User: The target is a PRD domain-containing protein from Anaerostipes hadrus.

Target sequence: MNQITELINTVLQIVRIHFKIDLNEESISYERFLTHLKFFAARVFDHMEYKDTMQEIYKVMVEQNENAFSGVKKIAEYIKKQYNYKLTIDEQLYLLIHIKRILDEQTK

Starting minibinder: SLKRKVERPFDKLFEKAEKLPSEDARRIKRRLRPLRGRFERQLRRGDDDEEFFRRVLIDAADDMAEALDLIRDLEREERRRRQ

Advisor: All structures and binding effects here are predictions from computer-built models, not measurements.

User: What does D69Y do? In the binder's third helix, Asp69 hydrogen-bonds to the target's Tyr94.

Advisor: Predicted affinity falls, so the starting design remains the parent sequence. The variant has no reliable pose. Removing the aspartate's hydrogen bond may cost something that tyrosine fails to repay, but there are no contacts to confirm this.

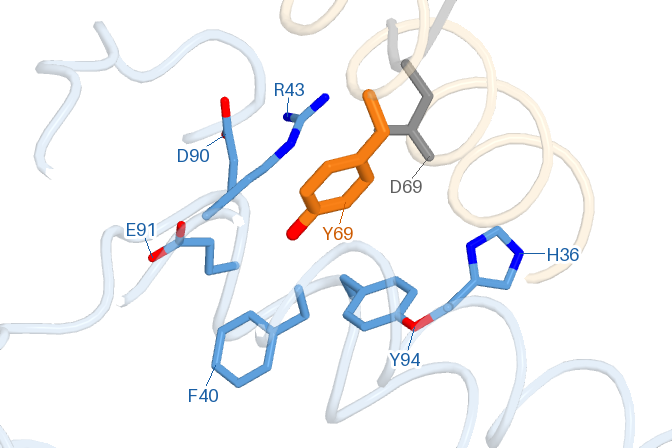
D69Y near the target's Arg43, Glu91 and Tyr94, with the old side chain gray, the new one orange and target residues blue. These views use one predicted model apiece and draw its polar contacts as dashes; the description keeps to bonds found in a majority of the models.

User: What about R54F+D59Y+A65R, all in helix 3? Arg54 grazes the target's Gln64, Asp59 forms a salt bridge with its Arg101, and Ala65 sits against its Tyr94.

Advisor: This variant is predicted to bind far more weakly and is dropped. Its placement is uncertain. Losing a charge pair and putting a long arginine where alanine fits are both plausible costs, but neither is tested alone.

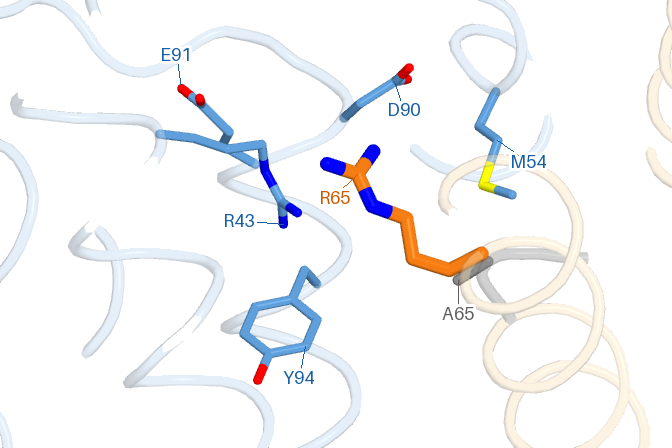
A65R with the target's Met54, Asp90, Glu91 and Tyr94.

User: And K12S+A61G+D69W? In helix 1, Lys12 touches the target's Thr53, hydrogen-bonds to Gln55 and pairs with Glu56. The binder's Ala61 meets the target's Ile57 and Ile97, and Asp69 bonds to Tyr94.

Advisor: It comes out far behind in the prediction, leaving the parent sequence unchanged. No dependable pose emerges. Serine cannot replace lysine's charge, glycine tends to loosen helices, and tryptophan is very bulky, so any of them could contribute.

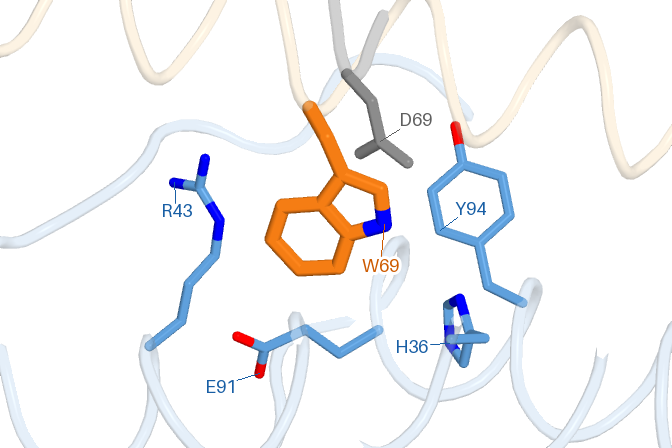
D69W beside the target's His36, Arg43, Glu91 and Tyr94.

User: How does D69F fare, replacing the same hydrogen-bond partner of the target's Tyr94?

Advisor: Predicted affinity rises, and this becomes the parent sequence. Phe69 packs against the target's Arg43, Glu91 and Tyr94. Helix 1 contacts also shift: the salt bridge to the target's Glu56 passes from Lys12 to Arg8. A nonpolar ring probably suits the aromatic face and carbon stems of its neighbours. Since tyrosine does poorly here, the site may have no place for an added hydroxyl.

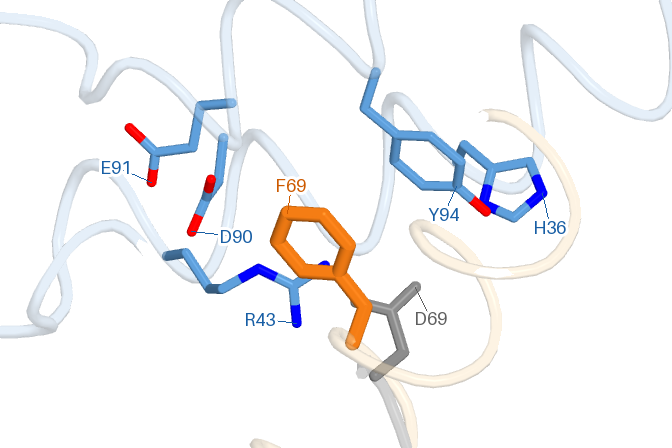
D69F among the target's Arg43, Asp90, Glu91 and Tyr94.

User: What happens with R54Q+I58F+E66A? Along helix 3, Arg54 brushes the target's Gln64, Ile58 lies against its Met61 and Lys100, and Glu66 forms a salt bridge with its Arg32.

Advisor: The combination is predicted to strengthen binding and is carried forward. Gln54 rests on the target's Gln64, Phe58 keeps isoleucine's partners and adds Ile97, and Ala66 gives up the salt bridge and only skims Tyr94. The binder's Phe69 also reaches the target's Asp90. The larger ring at 58 may cover the hydrophobic surface better, though its share is not isolated.

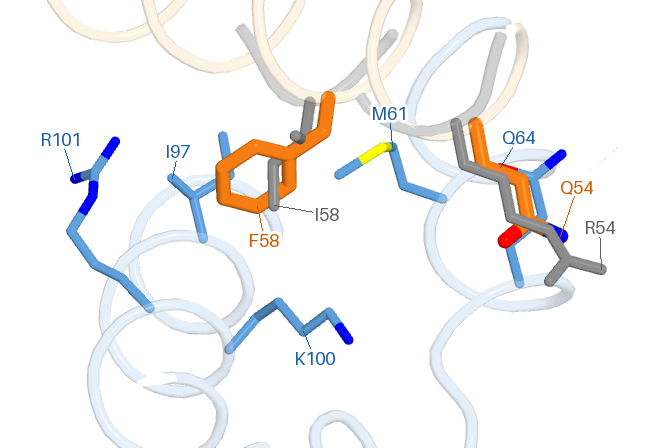
I58F and R54Q with the target's Met61, Gln64, Ile97 and Lys100.

User: What of K5M+L13I+M64L? In helix 1, Lys5 contacts the target's Glu56 and Val60, and Leu13 its Thr53. In helix 3, Met64 touches the target's Met54.

Advisor: The complex is predicted to be stabilized, making this the new parent sequence. Met5 adds the target's Ile57 to lysine's partners, while Ile13 and Leu64 keep their predecessors' contacts. Elsewhere, the binder's Asp73 gains the target's Phe39, and a few packing contacts disappear. An uncharged, flexible methionine plausibly suits Ile57 and Val60, but the gain belongs to the set.

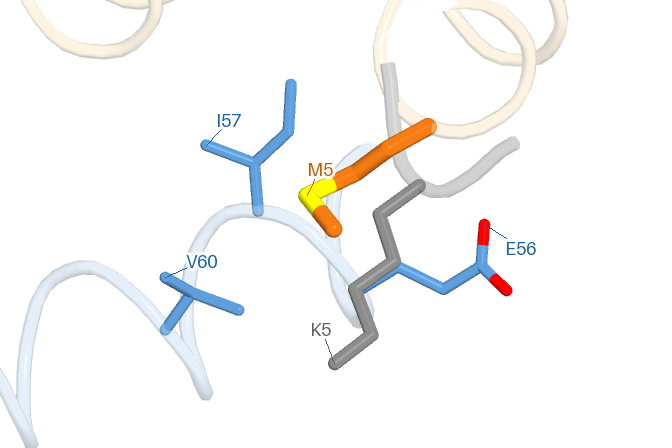
K5M beside the target's Glu56, Ile57 and Val60.

User: How about E50Y+D73S+R79L, in helix 3? Glu50 hardly reaches the target's Gln64, Asp73 touches its Phe39 and pairs with its Arg43, and Arg79 leans on its Met48.

Advisor: Predicted affinity falls sharply, and the parent sequence stays. The variant cannot be placed reliably. Serine cannot form the salt bridge to the target's Arg43, which is one possible cause among the three replacements.

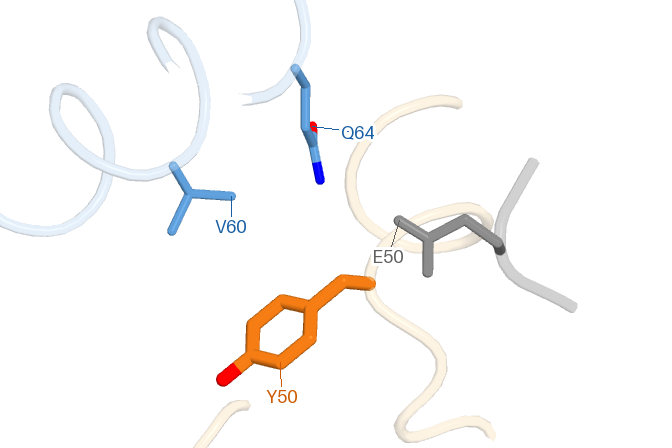
E50Y, overlaid on the parent's pose, near the target's Val60 and Gln64.

User: And P9T+K16L+L70E? In helix 1, Pro9 now only grazes the target's Thr53, Met54 and Ile57, and Lys16 grazes Thr53. In helix 3, Leu70 has no steady target contact.

Advisor: This variant is predicted to bind more tightly and takes over as the parent sequence. Thr9 packs against the target's Met54 and Ile57, while Leu16 stays marginal and Glu70 makes no lasting contact. The target's Thr53 trades the binder's Ile13 for Leu68. Replacing proline restores a backbone hydrogen-bond donor and may help helix 1 settle, although the other replacements could act indirectly.

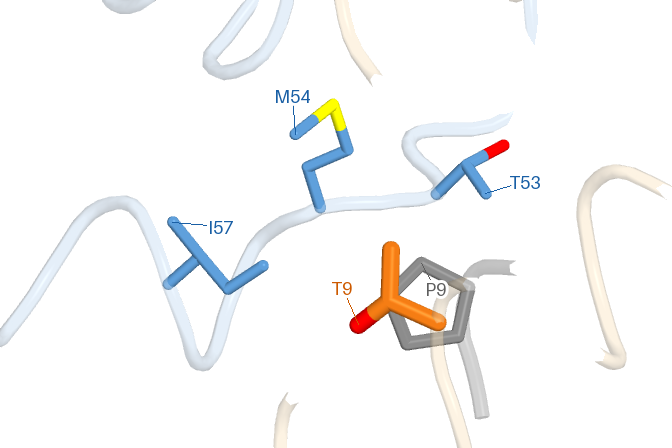
P9T with the target's Thr53, Met54 and Ile57.

User: What does A66S do? Ala66, in helix 3, just skims the target's Tyr94.

Advisor: It is predicted to weaken binding and is not kept. Ser66 does pack against Tyr94, but helix 1 rearranges: Met5 leaves the target's Glu56 and Ile57 for Gln64, and Lys12 takes the Glu56 salt bridge from Arg8. The local contacts do not explain the loss; serine's lower helix propensity might.

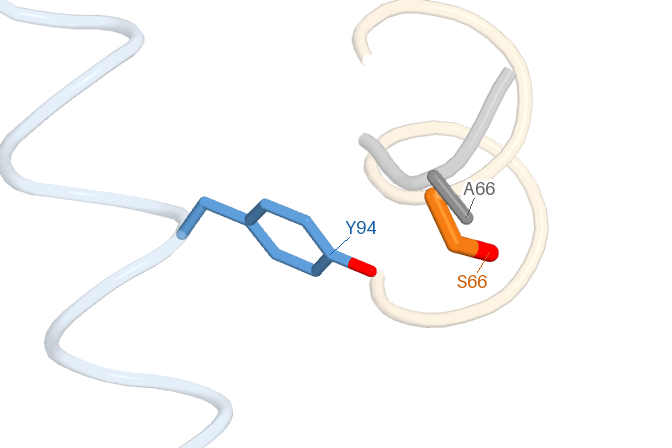
A66S next to the target's Tyr94.

User: What about R79H? Near the end of helix 3, Arg79 rests on the target's loop residue Met48.

Advisor: Predicted affinity is essentially unchanged, so the parent sequence keeps arginine. His79 also rests on Met48, suggesting that this contact needs neither arginine's length nor its full charge.

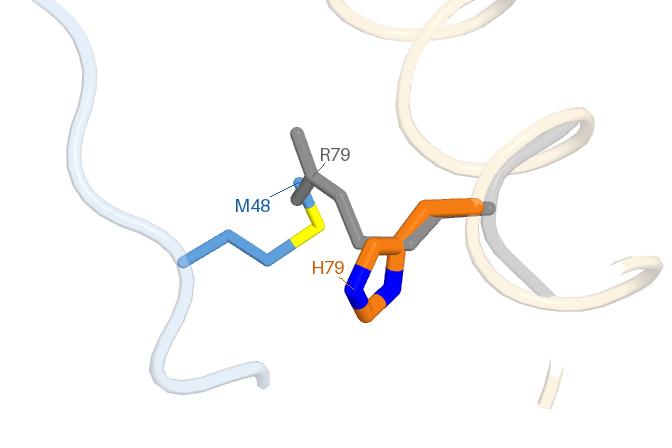
R79H beside the target's Met48.

User: How does M5I+D73I+R76Y fare? Met5 touches the target's Glu56, Ile57 and Val60, and Asp73 meets its Phe39 and Arg43. Arg76, in helix 3, contacts the target's Ala42, Asp46 and Met48, forming a salt bridge with Asp46.

Advisor: It comes out behind in the prediction and is set aside. Ile5 misses Val60, Ile73 holds only Phe39, and Tyr76 touches Phe39, Asp46 and Met48. The salt bridges to Arg43 and Asp46 both vanish, and the binder's Phe69 moves from the target's Arg43 and Asp90 toward His36 and Phe39. Nonpolar packing seems a poor substitute for those charge pairs, though Ile5 may also contribute.

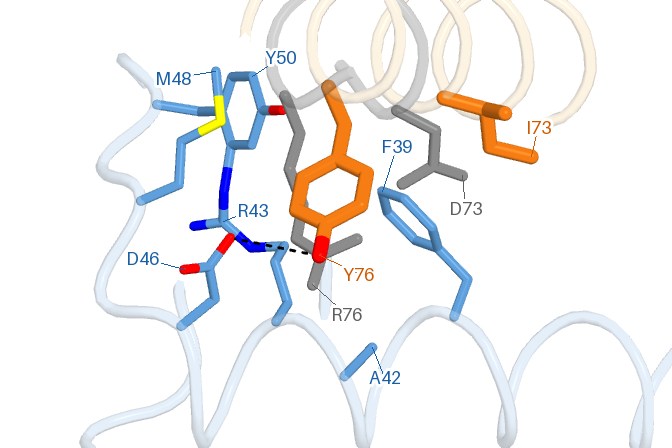
R76Y and D73I with the target's Phe39, Arg43, Asp46 and Met48.

User: And Q54R, restoring the starting residue? The binder's Gln54 lies against the target's Gln64.

Advisor: The prediction is about level, and Gln54 stays. Arg54 makes the same contact. This suggests that the earlier gain from R54Q+I58F+E66A comes mainly from the other two replacements.

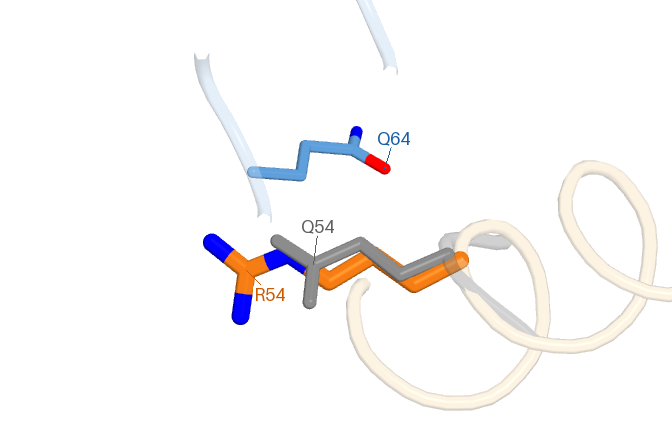
Q54R next to the target's Gln64.

User: What happens with L64R+R72P+R76H, in helix 3? Leu64 touches the target's Met54. Arg72 lies on its Tyr50 and hydrogen-bonds to its Lys51 backbone, and Arg76 pairs with its Asp46.

Advisor: They are predicted to destabilize the complex severely, so the parent sequence stands. There is no trustworthy pose. Likely liabilities include a charge at a hydrophobic contact, a helix-breaking proline and the loss of both arginines' polar interactions.

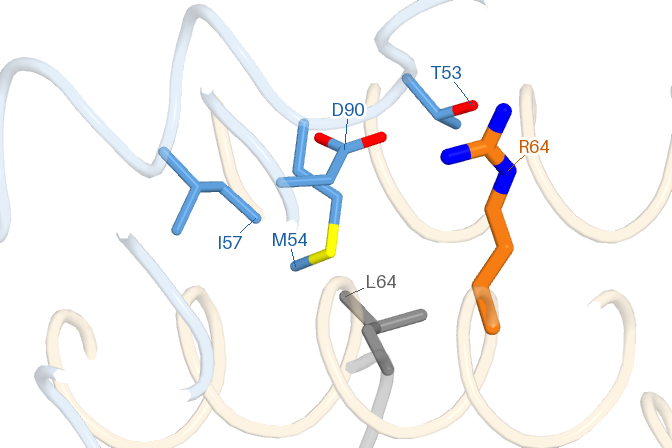
L64R, overlaid on the parent's pose, near the target's Thr53, Met54, Ile57 and Asp90.

User: What of F58Y+D62F+L64Y, along the same helix? Phe58 contacts the target's Met61, Ile97 and Lys100. Asp62 touches its Ile97 and forms a salt bridge with its Arg101, and Leu64 meets its Met54.

Advisor: Predicted affinity falls steeply, and none is adopted. With the pose unresolved, the cause is uncertain. The variant removes a charge pair and adds bulk and hydroxyls where the helix probably already fits closely.

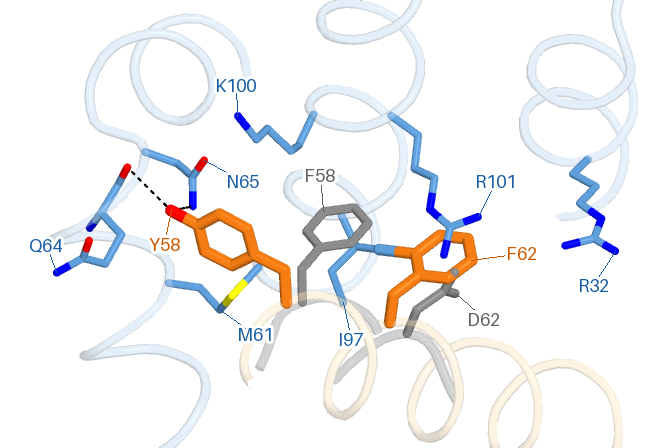
F58Y and D62F with the target's Met61, Ile97, Lys100 and Arg101.

User: How about L68F+R72H+D73P, also in helix 3? Leu68 contacts the target's Thr53, Met54 and Asp90. Arg72 holds its Tyr50 and Lys51 backbone, and Asp73 its Phe39 and Arg43.

Advisor: This variant is predicted to bind much more weakly and is discarded. It has no convincing pose. Proline may kink the helix while removing a salt bridge, histidine may be too short for the backbone bond, and phenylalanine may crowd its neighbours.

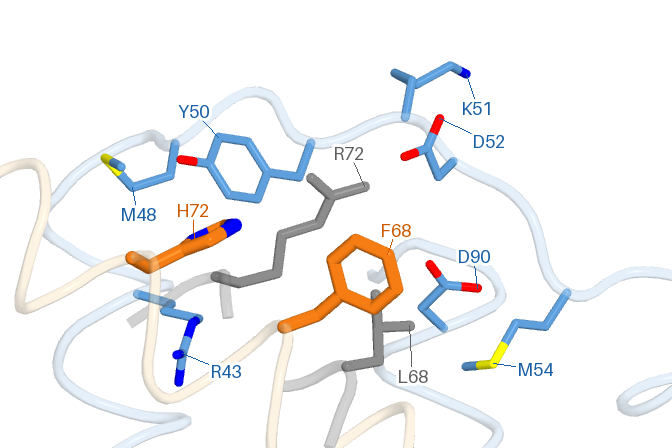
R72H and L68F near the target's Tyr50, Lys51, Met54 and Asp90.

User: And M5Q+Q54E+A61L? Met5 touches the target's Glu56, Ile57 and Val60, Gln54 its Gln64, and Ala61, in helix 3, its Met61.

Advisor: The prediction puts it far behind the parent sequence, which is retained. Gln5 keeps only Ile57, and Glu54 lies near the target's like-charged Asp104. Leu61 reaches the target's Ile57, Met61 and Ile97, but the binder's Leu57 loses Val60 and Met61, and Thr9 loses Ile57. The larger leucine may wedge its neighbours away, while charge repulsion and poorer packing at position 5 could also contribute.

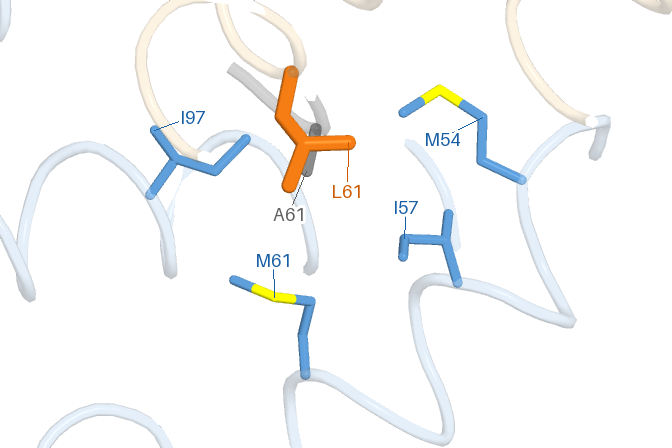
A61L among the target's Met54, Ile57, Met61 and Ile97.

User: Which design is best overall?

Advisor: It is the one combining D69F, R54Q+I58F+E66A, K5M+L13I+M64L and P9T+K16L+L70E. It is predicted to bind far more tightly than the starting design, with a confidently modelled interface.

Final sequence: SLKRMVERTFDKIFELAEKLPSEDARRIKRRLRPLRGRFERQLRRGDDDEEFFQRVLFDAADDLAAALFEIRDLEREERRRRQ

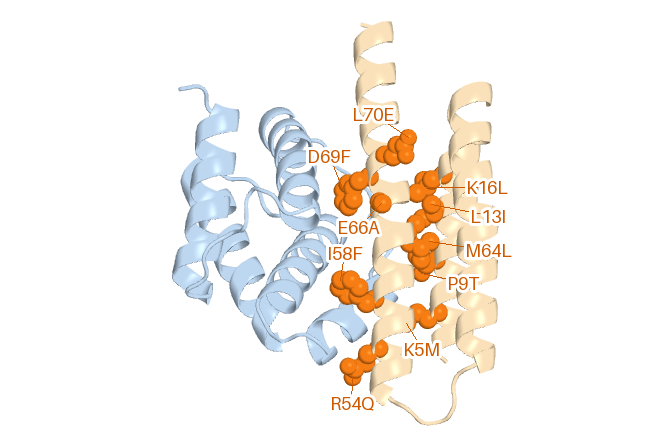
The final complex, with the target pale blue, the binder pale orange and side chains that differ from the start as orange spheres.

User: What does this target want from a binder?

Advisor: The predictions favor a largely nonpolar face against the target's Met54, Ile57, Val60, Met61, Ile97 and Tyr94. Helix 3 supplies Leu57, Phe58, Leu64 and Leu68, with small alanines at 61 and 65, and helix 1 adds Met5 and Thr9. The clearest single preference is phenylalanine at 69, over aspartate or tyrosine. Alanine is also favored over serine at 66.

Around that face, they favor complementary charges: the binder's Arg8 with the target's Glu56, Asp62 with Arg101, Asp73 with Arg43, and Arg76 with Asp46. The binder's Arg72 anchors the target's loop at Tyr50 and Lys51. Binder position 54 accepts glutamine or arginine, and 79 arginine or histidine.

The predictions argue against prolines within helix 3, extra bulk at 61, 64, 65 or 68, a negative charge at 54, and giving up the helix 3 salt bridges that the final design keeps. Those cautions come from combined replacements, so each is less certain than the preferences tested singly.